# Nanobody contacts with DNA polymerase III subunit epsilon

This site on the epsilon subunit of bacterial DNA polymerase III asks a binder to handle mixed chemistry. An exposed strand carries histidine, arginine and tyrosine in a row, while nearby helices and loops offer acidic side chains and bare backbone. Covering such a surface displaces water from polar groups, which then need new partners.

All structures and binding effects described here are computed, with none measured. Numbering runs sequentially along each chain and follows no antibody scheme.

Target sequence: MRQVVLDTETTGLEPELNHRVIEIGCVELLNRRATGRTFHRYLNPEREIDDGALAVHGISRTDLDGQPRFADIAEELLAFLSGAELVIHNAAFDVAFLDAELARLPGEPRQVASVCQVLDTLALARELHPGQRNSLDALCKRYDVDNSARELHGALLDARILADVYLAMTGGQSALPLAEHEPARAPDGTRPARVLVRAAVPLPVPAASAEELQAHEAMLALITKVSGGRCLWANQAREASGARPQQAPEPQRSSA

Starting nanobody: EVQLVESGGGLVQAGGSLRLSCAASGFTISGNMAYWYRQAPGKEREWVAAIYDGGSISYADSVKGRFTISRDNSKNTVYLQMNSLKPEDTAVYYCNVFDLFRRPRPKGYWGQGTQVTVSS

Computed backbone of the complex, before any changes:
């Protein structure tokens, strides 16, 4: 089974507000083993980067002037992803961004889900660890995955870390004394091999909504770090992307 | 101080060949991303070729089969071999290297450019 662990970095939080992907990092797994194949691109977003995003990944807009645009690498990306199961932490975020980039291309729009299946490791972690923080960093601590090189976020580094976390979560890991009541009997087919464990889960954790709120808070803290320290929705208050070069015949590298 | 210096440009007849060099100092090109761009008078700068940190290589359609990007880590230099040159290849050629290992964050560097002129 071929899987691709994917992470992105972006200019901000909301693709519908014209935020763009600035980095794509992919690592290939084949039958639960890293193959060494990767797909790693930095991209010129042709717009400004929100201060929050800059604080998270450290890449300024001008550093990206010499990078290709998404359109320049889209076919190579889709070829790399095709037929794989994508493994993504908080997948709705990255999928929404990739779908938005694909929709900007000329010709027929494509979507990530049309070329591959998607596994959300945040959702998986919430089923395995209800009521706990399930950020990538929290999972690294829980599963003893080394993230010490992660001073600033990078999509390839984070994809490698996520691959290690995913393999630990799904590798037949013995439950720590985390809960004899782990929702292993959660009611659906989240575990492909033994979906029957989904049966009746009158989960001893009826506070699943409260636990989901805790996971949402961890996710919001991550989003806040991406959006910057001043405000979560600062992308609307920033200098507009209309600060493009004069003539704006099209979004282009202004550093000539 | 970080610097990229392009060389190898010049005047050449259509159908001829040139090899451009981009020598880096102040950082190591090994494991980084490198690009060639070109800009003709009155036109926007366009991407020509890339060599990525994983070693994969990509070309713009207009140069596929004619141009070859490479690097020599021992000389800390990126190359662009240009064969079968056409008048429309006339431009200033720029090297860009994205230093993934720079602290505290990655940074892109540009060279000053080298002129390539292809006469018909």
């Amino acid at each position: 089974m071929r899987q691709v662990v994917l992470d992105t970095e972006t200019t901000g939080l909301e693709p519908e507000l014209n935020h763009r992907v600035i980095e794509i990092g992919c690592v290939e797994l084949l039958n639960r083993r890293a193959t060494g194949r990767t797909f790693h691109r930095y991209l010129n977003p042709e717009r400004e980067i929100d201060d929050g995003a800059l604080a998270v990944h450290g890449i300024s807009r001008t550093d990206l002037d010499g990078q290709p645009r998404f359109a320049d690498i889209a076919e190579e990306l889709l070829a790399f992803l095709s037929g794989a199961e994508l493994v993504i932490h908080n997948a709705a975020f990255d999928v929404a961004f990739l779908d938005a980039e694909l929709a900007r291309l000329p010709g027929e729009p494509r979507q990530v889900a049309s070329v591959c299946q998607v596994l959300d490791t945040l959702a998986l972690a919430r089923e395995l660890h209800p009521g706990q923080r399930n950020s990538l960093d929290a999972l690294c601590k829980r599963y003893d995955v080394d993230n010490s090189a992660r001073e600033l976020h990078g999509a390839l580094l984070d994809a490698r870390i996520l691959a290690d976390v995913y393999l630990a979560m799904t590798g037949g890991q013995s439950a720590l004394p985390l809960a004899e009541h782990e929702p292993a009997r959660a009611p659906d087919g989240t575990r492909p091999a033994r979906v029957l464990v989904r049966a009746a889960v009158p989960l001893p954790v009826p506070a699943a909504s409260a636990e989901e709120l805790q996971a949402h808070e961890a996710m919001l803290a991550l989003i806040t770090k991406v959006s910057g320290g001043r405000c979560l929705w600062a992308n609307q208050a920033r200098e507009a992307s209309g600060a493009r070069p004069q003539q704006a015949p099209e979004p282009q590298r202004s550093s000539a | 101080e970080v610097q990229l210096v392009e060389s190898g440009g010049g005047l050449v007849q259509a159908g001829g060949s040139l090899r451009l060099s981009c020598a880096a100092s102040g950082f190591t090109i090994s494991g980084n991303m490198a690009y060639w761009y070109r800009q003709a008078p009155g036109k926007e700068r366009e991407w020509v070729a890339a060599i990525y940190d994983g070693g994969s290589i990509s070309y713009a359609d207009s140069v596929k089969g004619r141009f070859t990007i490479s690097r020599d880590n021992s000389k800390n230099t990126v190359y662009l071999q240009m064969n079968s040159l056409k008048p429309e290849d006339t431009a200033v050629y720029y090297c860009n290297v994205f230093d993934l290992f720079r602290r505290p964050r990655p940074k892109g560097y540009w060279g000053q450019g080298t002129q390539v002129t292809v006469s018909s």

Each step applies one or more swaps to the current lead, the best design up to that point, and is judged against it.

## CDR2 at target R41

Step 1. If Y52H is made, binding to the target is likely to be poorer. Binder Y52, in CDR2, lies against target R41, a pairing that suits an aromatic ring and arginine's flat charged group. The histidine variant cannot be placed reliably on the target, so its contacts offer no explanation. The starting design remains the lead.

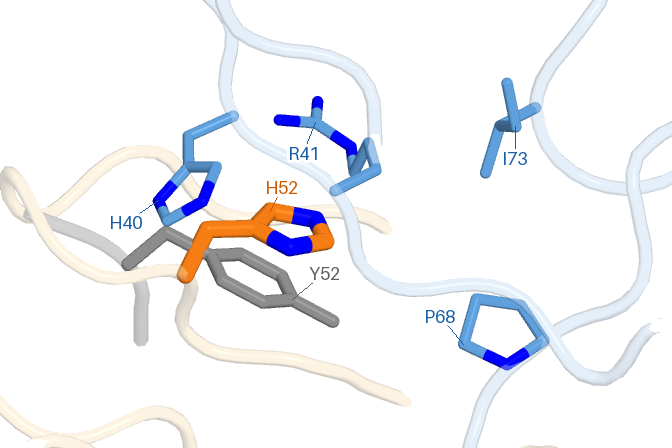
Y52H near target H40, R41, P68 and I73, with the old side chain in gray, the new one in orange and target residues in blue. Throughout, dashed lines are the polar contacts of just the one model drawn; the text goes by what most predictions agree on, which may be fewer bonds.

## CDR1 and CDR3 at target Y42 and Q67

Step 2. Once Y35F+F98M is introduced, the nanobody is predicted to bind more tightly. In CDR1, F35 gives up the tyrosine's hydrogen bond to target Q67 but still rests on Q67 and P68. In CDR3, F98 touches target Y42, D63 and Q67, whereas M98 keeps only Y42. Target D63 also changes partners, losing its salt bridge with binder R105 and gaining a hydrogen bond from the backbone of binder G108.

The flexible methionine may let CDR3 settle differently, but neither swap is tested alone, so the credit belongs to the pair. Both carry forward.

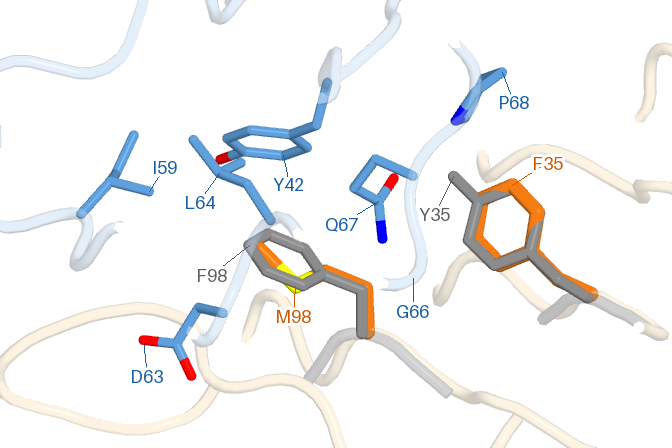
Y35F+F98M among target Y42, D63, G66, Q67 and P68.

## Along the target strand at H40, R41 and Y42

Step 3. S56D is expected to stabilize the complex. Binder S56, in CDR2, hydrogen-bonds to target R41, and aspartate turns that contact into a salt bridge. A full negative charge beside the arginine plausibly explains the gain, even though binder M33 loses its contact with R41. D56 joins the lead.

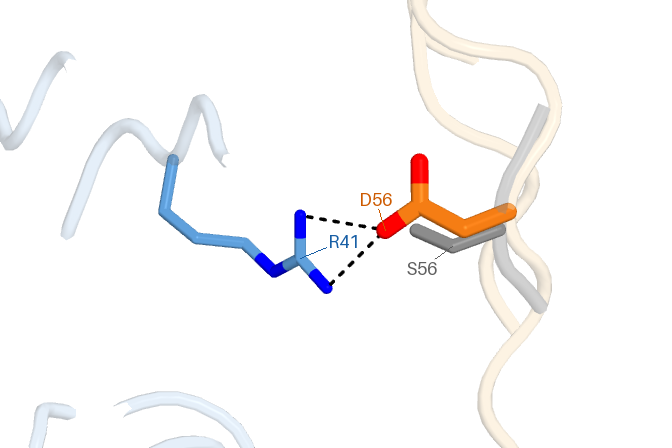
S56D beside target R41.

Step 4. L100R likely leaves binding neither tighter nor looser than in the current lead. At this CDR3 position both side chains lie against target H40 and Y42, with arginine's long stem presumably standing in for leucine. The new positive charge, however, sits near target R160. Elsewhere, binder M33 regains target R41 and binder Y37 loses a hydrogen bond to the backbone of target Q67. These effects may roughly cancel, and L100 stays.

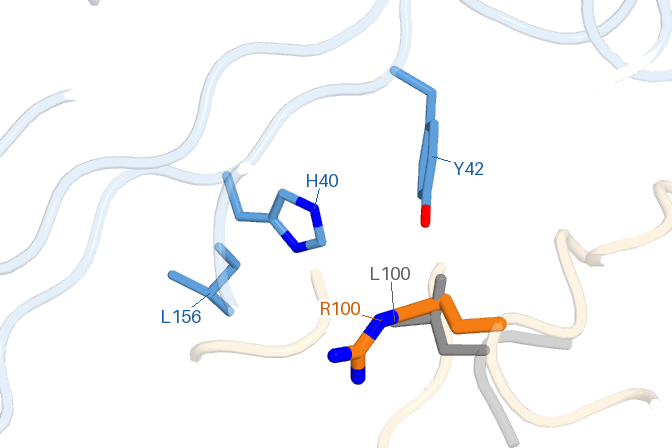
L100R with target H40, Y42 and L156.

Step 5. For Y52H, now made on the current lead, the predicted consequence is a loss in binding. Binder H52 stays against target R41 and even adds a hydrogen bond to it. That bond apparently does not make up for replacing tyrosine's larger ring, so Y52 is kept.

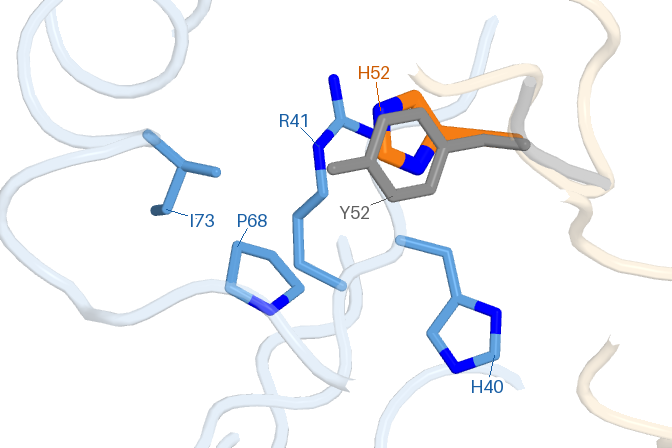
Y52H with target H40, R41, P68 and I73.

Step 6. With D56G, binding is likely to be far poorer. Glycine removes the salt bridge to target R41 and makes no lasting contact in its place, and it may also loosen CDR2. The variants here follow a chemically sensible order, with a salt bridge ahead of serine's hydrogen bond and no side chain apparently worst. The lead keeps D56.

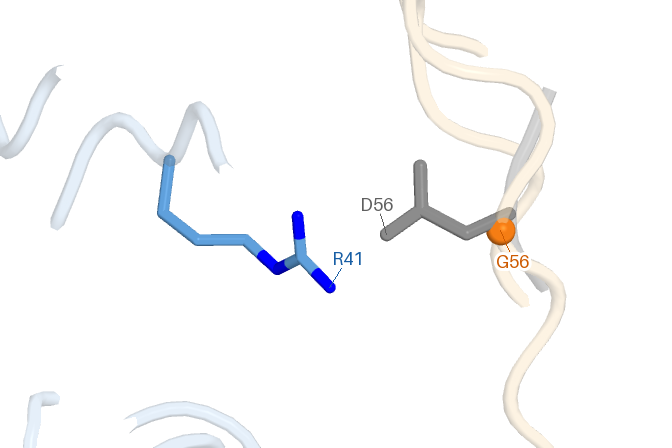
D56G beside target R41.

Step 7. Once M33W+R105E is introduced, the modelled binding becomes much weaker. In the lead, CDR1 residue M33 sits against target H40 and Y42. CDR3 residue R105 hydrogen-bonds to the backbone of target G58 and touches G58 and L152. The variant has no dependable pose. Added bulk at the strand and a charge reversal near acidic target residues are both possible causes, which this step cannot separate. Neither swap is kept.

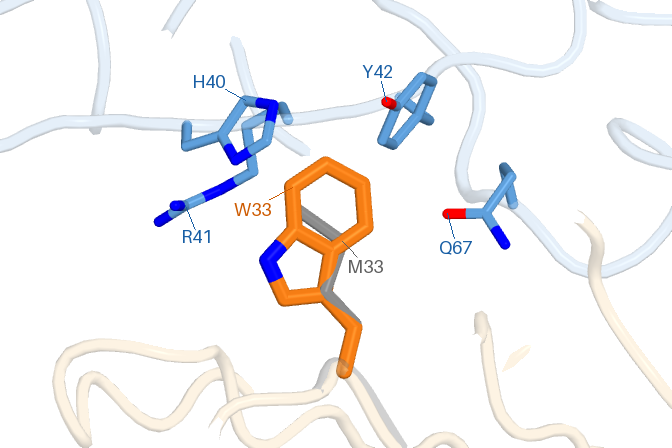
M33W near target H40, R41, Y42 and Q67, with the variant laid onto the earlier design's pose.

Step 8. D53T is predicted to destabilize the complex. Binder D53, in CDR2, lies against target H40 and hydrogen-bonds to it, while threonine only grazes it. The carboxylate probably reaches the histidine ring in a way that threonine's shorter, branched side chain cannot. D53 stays.

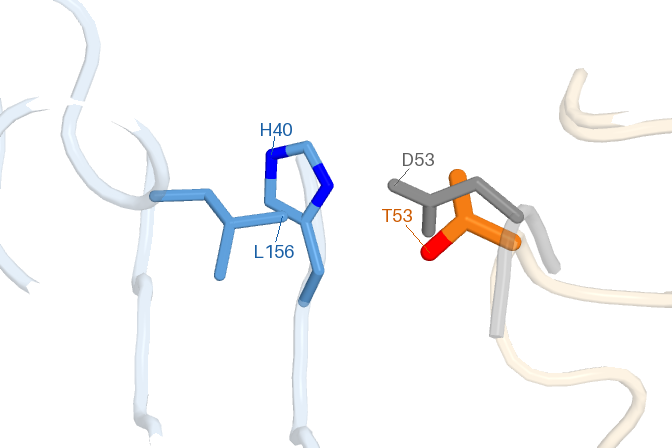
D53T with target H40 and L156.

Step 9. L100F likely makes the nanobody a looser binder than the current lead. Leucine contacts target H40 and Y42, but phenylalanine keeps only Y42. Binder M98 picks up target Q67, while binder Y37 loses its hydrogen bond to the Q67 backbone. That bond is also lost with the neutral L100R, so a poorer fit of the rigid ring beside target H40 is the likelier cause. L100 is retained.

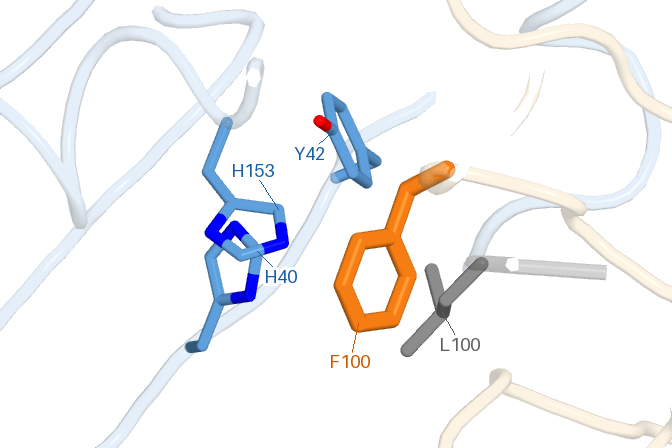
L100F with target H40, Y42 and H153.

Step 10. For M33W alone, the computed result is a loss in binding. Tryptophan keeps the contacts with target H40 and Y42 and adds R41, and binder R105 regains its salt bridge with target D63. However, binder D53 loses both its hydrogen bond and its packing with target H40. The large ring seems to disturb a neighbor whose value step 8 already suggests. M33 stays.

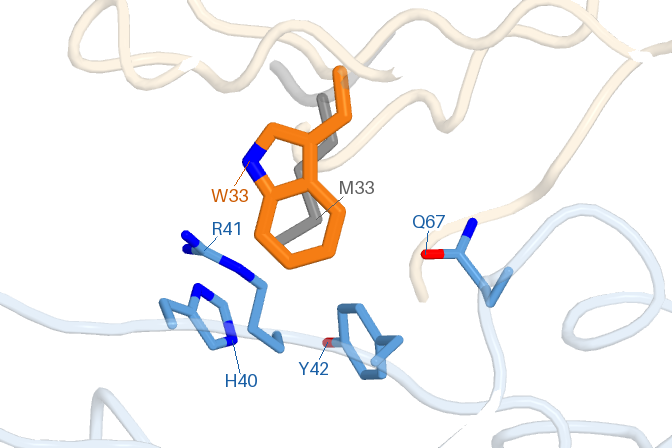
M33W with target H40, R41, Y42 and Q67.

## CDR2 at target E76 and T38

Step 11. If S58A is made, binding is likely to be poorer. Binder S58 hydrogen-bonds to E76 on a target helix, and alanine hardly reaches that residue. Because the swap removes only the hydroxyl, the lost bond is the simplest explanation. The lead keeps S58.

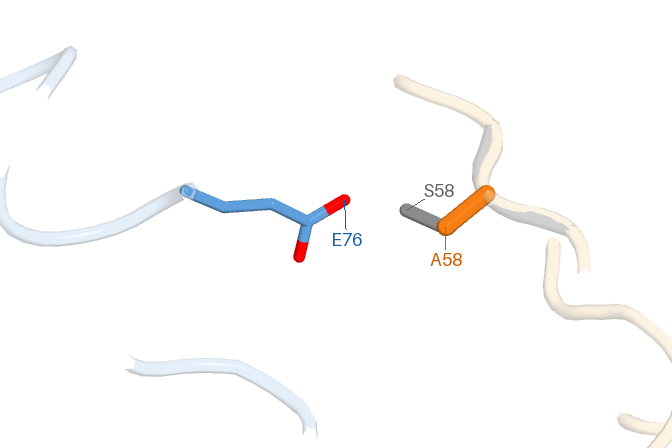
S58A beside target E76, with the old binder laid onto the new pose.

Step 12. Once G54N is introduced, the nanobody is expected to become a tighter binder. Binder G54 only brushes target T38, whereas asparagine hydrogen-bonds to both its backbone and its side chain. An amide can donate and accept hydrogen bonds, which probably suits this exposed stretch of strand. N54 carries forward.

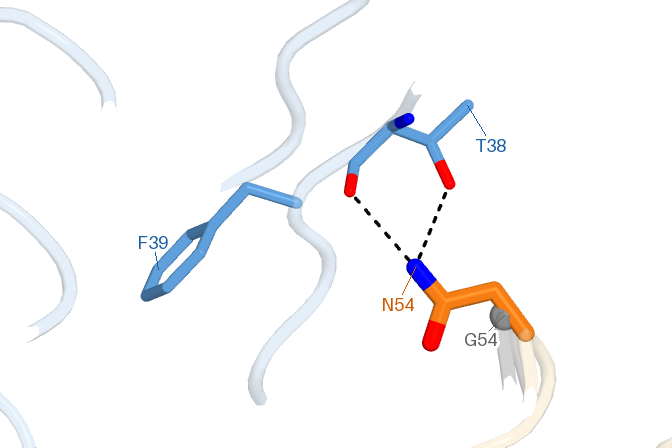
G54N with target T38 and F39.

## CDR2 contacts and the CDR1 flank

Step 13. I29V+Y52W is computed to destabilize the complex. CDR1 position 29 has no persistent target contact with either side chain. Binder W52 keeps target R41 and extends to P68 and I73, so the contacts alone do not explain the loss. The pair is dropped.

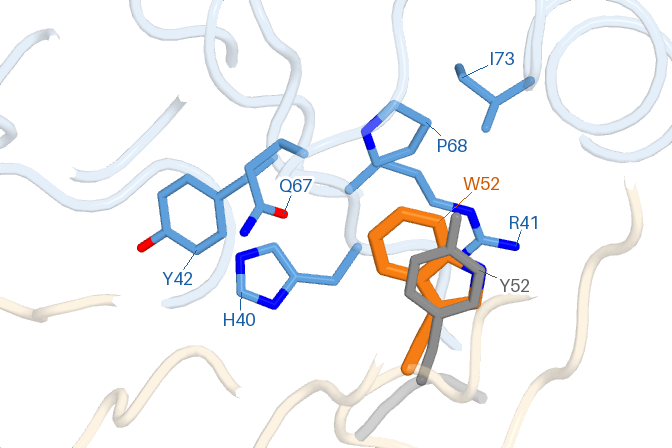
Y52W among target H40, R41, Y42, Q67, P68 and I73.

Step 14. N54D+S58G likely makes binding far looser than in the current lead. Binder D54 still hydrogen-bonds to the side chain of target T38 but loses the backbone bond, perhaps because aspartate lacks the amide's donor group. Binder G58 loses the hydrogen bond to target E76. The pose also shifts, and framework residue W47 comes away from target D72. The loss cannot be divided between the swaps, and neither is kept.

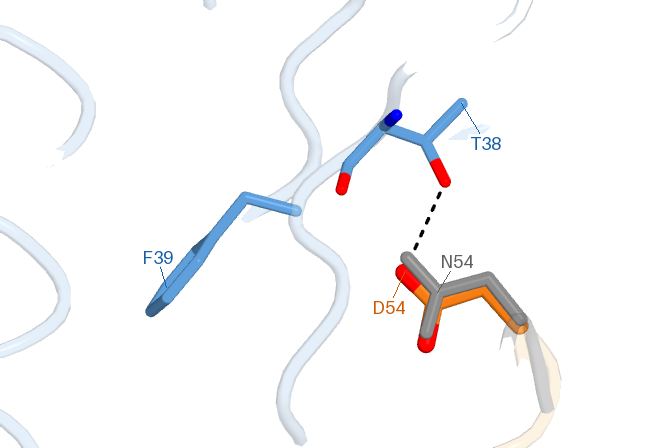
N54D with target T38 and F39.

Step 15. For Y52W alone, the predicted consequence is a large loss in binding. Tryptophan again touches target R41, P68 and I73, but the nanobody shifts and the backbone of binder G108 loses its hydrogen bond to target D63. The bigger ring may fit only by displacing the rest of the interface. With histidine also unfavorable, tyrosine looks well sized for this spot, and it stays.

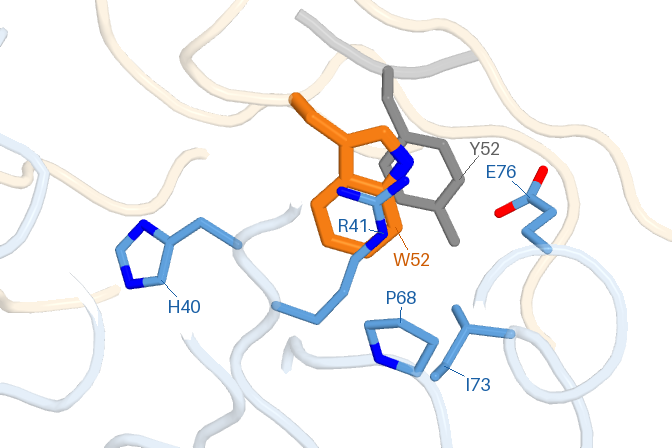
Y52W with target H40, R41, P68, I73 and E76.

Step 16. If I29V is made alone, binding is likely to be comparable. Neither side chain engages the target steadily, so trimming a methyl group seems to matter little. This points to Y52W as the liability in step 13, although why the pair suffers less than Y52W alone is unclear. The lead keeps I29.

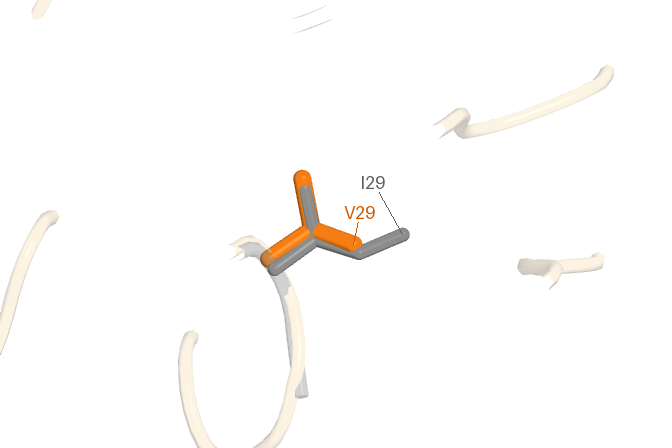
I29V in the binder, with no target residue close enough to be drawn.

## The whole interface

The best design is the lead from step 12, carrying Y35F+G54N+S56D+F98M. It is predicted to bind far better than the starting nanobody, and its modelled interface is moderately confident.

Final nanobody: EVQLVESGGGLVQAGGSLRLSCAASGFTISGNMAFWYRQAPGKEREWVAAIYDNGDISYADSVKGRFTISRDNSKNTVYLQMNSLKPEDTAVYYCNVMDLFRRPRPKGYWGQGTQVTVSS

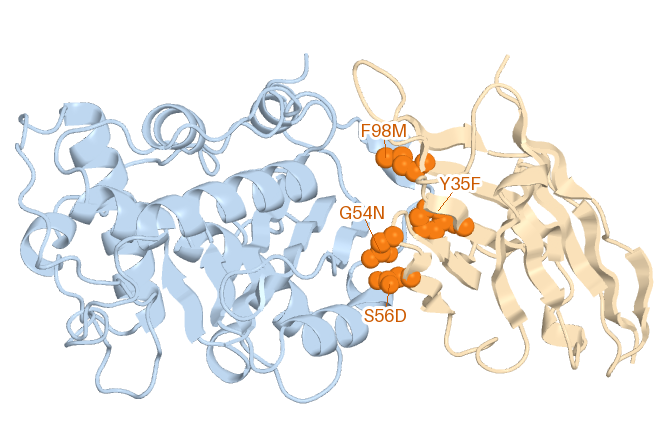
The final complex, with the target in pale blue, the binder in pale orange and side chains that differ from the start as orange spheres.

The predictions favor a CDR2 that gives the target's polar groups matched partners. Binder D53 offers a carboxylate to target H40, N54 an amide to T38, D56 a negative charge to R41, and S58 a hydroxyl to E76. Binder Y52 adds a medium-sized aromatic ring against target R41.

Beside these, the models favor flexible nonpolar side chains, with binder M33, M98 and L100 around target Y42, and binder F35 against target Q67 and P68. F35 and M98 are supported only as a pair, and position 100 also tolerates arginine. Framework Y37 and W110 cover target G66, and the backbone of binder G108 bonds to target D63, though none of these binder positions is tested directly.

The predictions argue against larger rings at binder positions 33, 52 and 100, histidine at 52, and removing CDR2's polar contacts. A side chain that touches more of the target can still lower predicted affinity, so a swap is best judged by the bonds it preserves elsewhere as well as those it adds.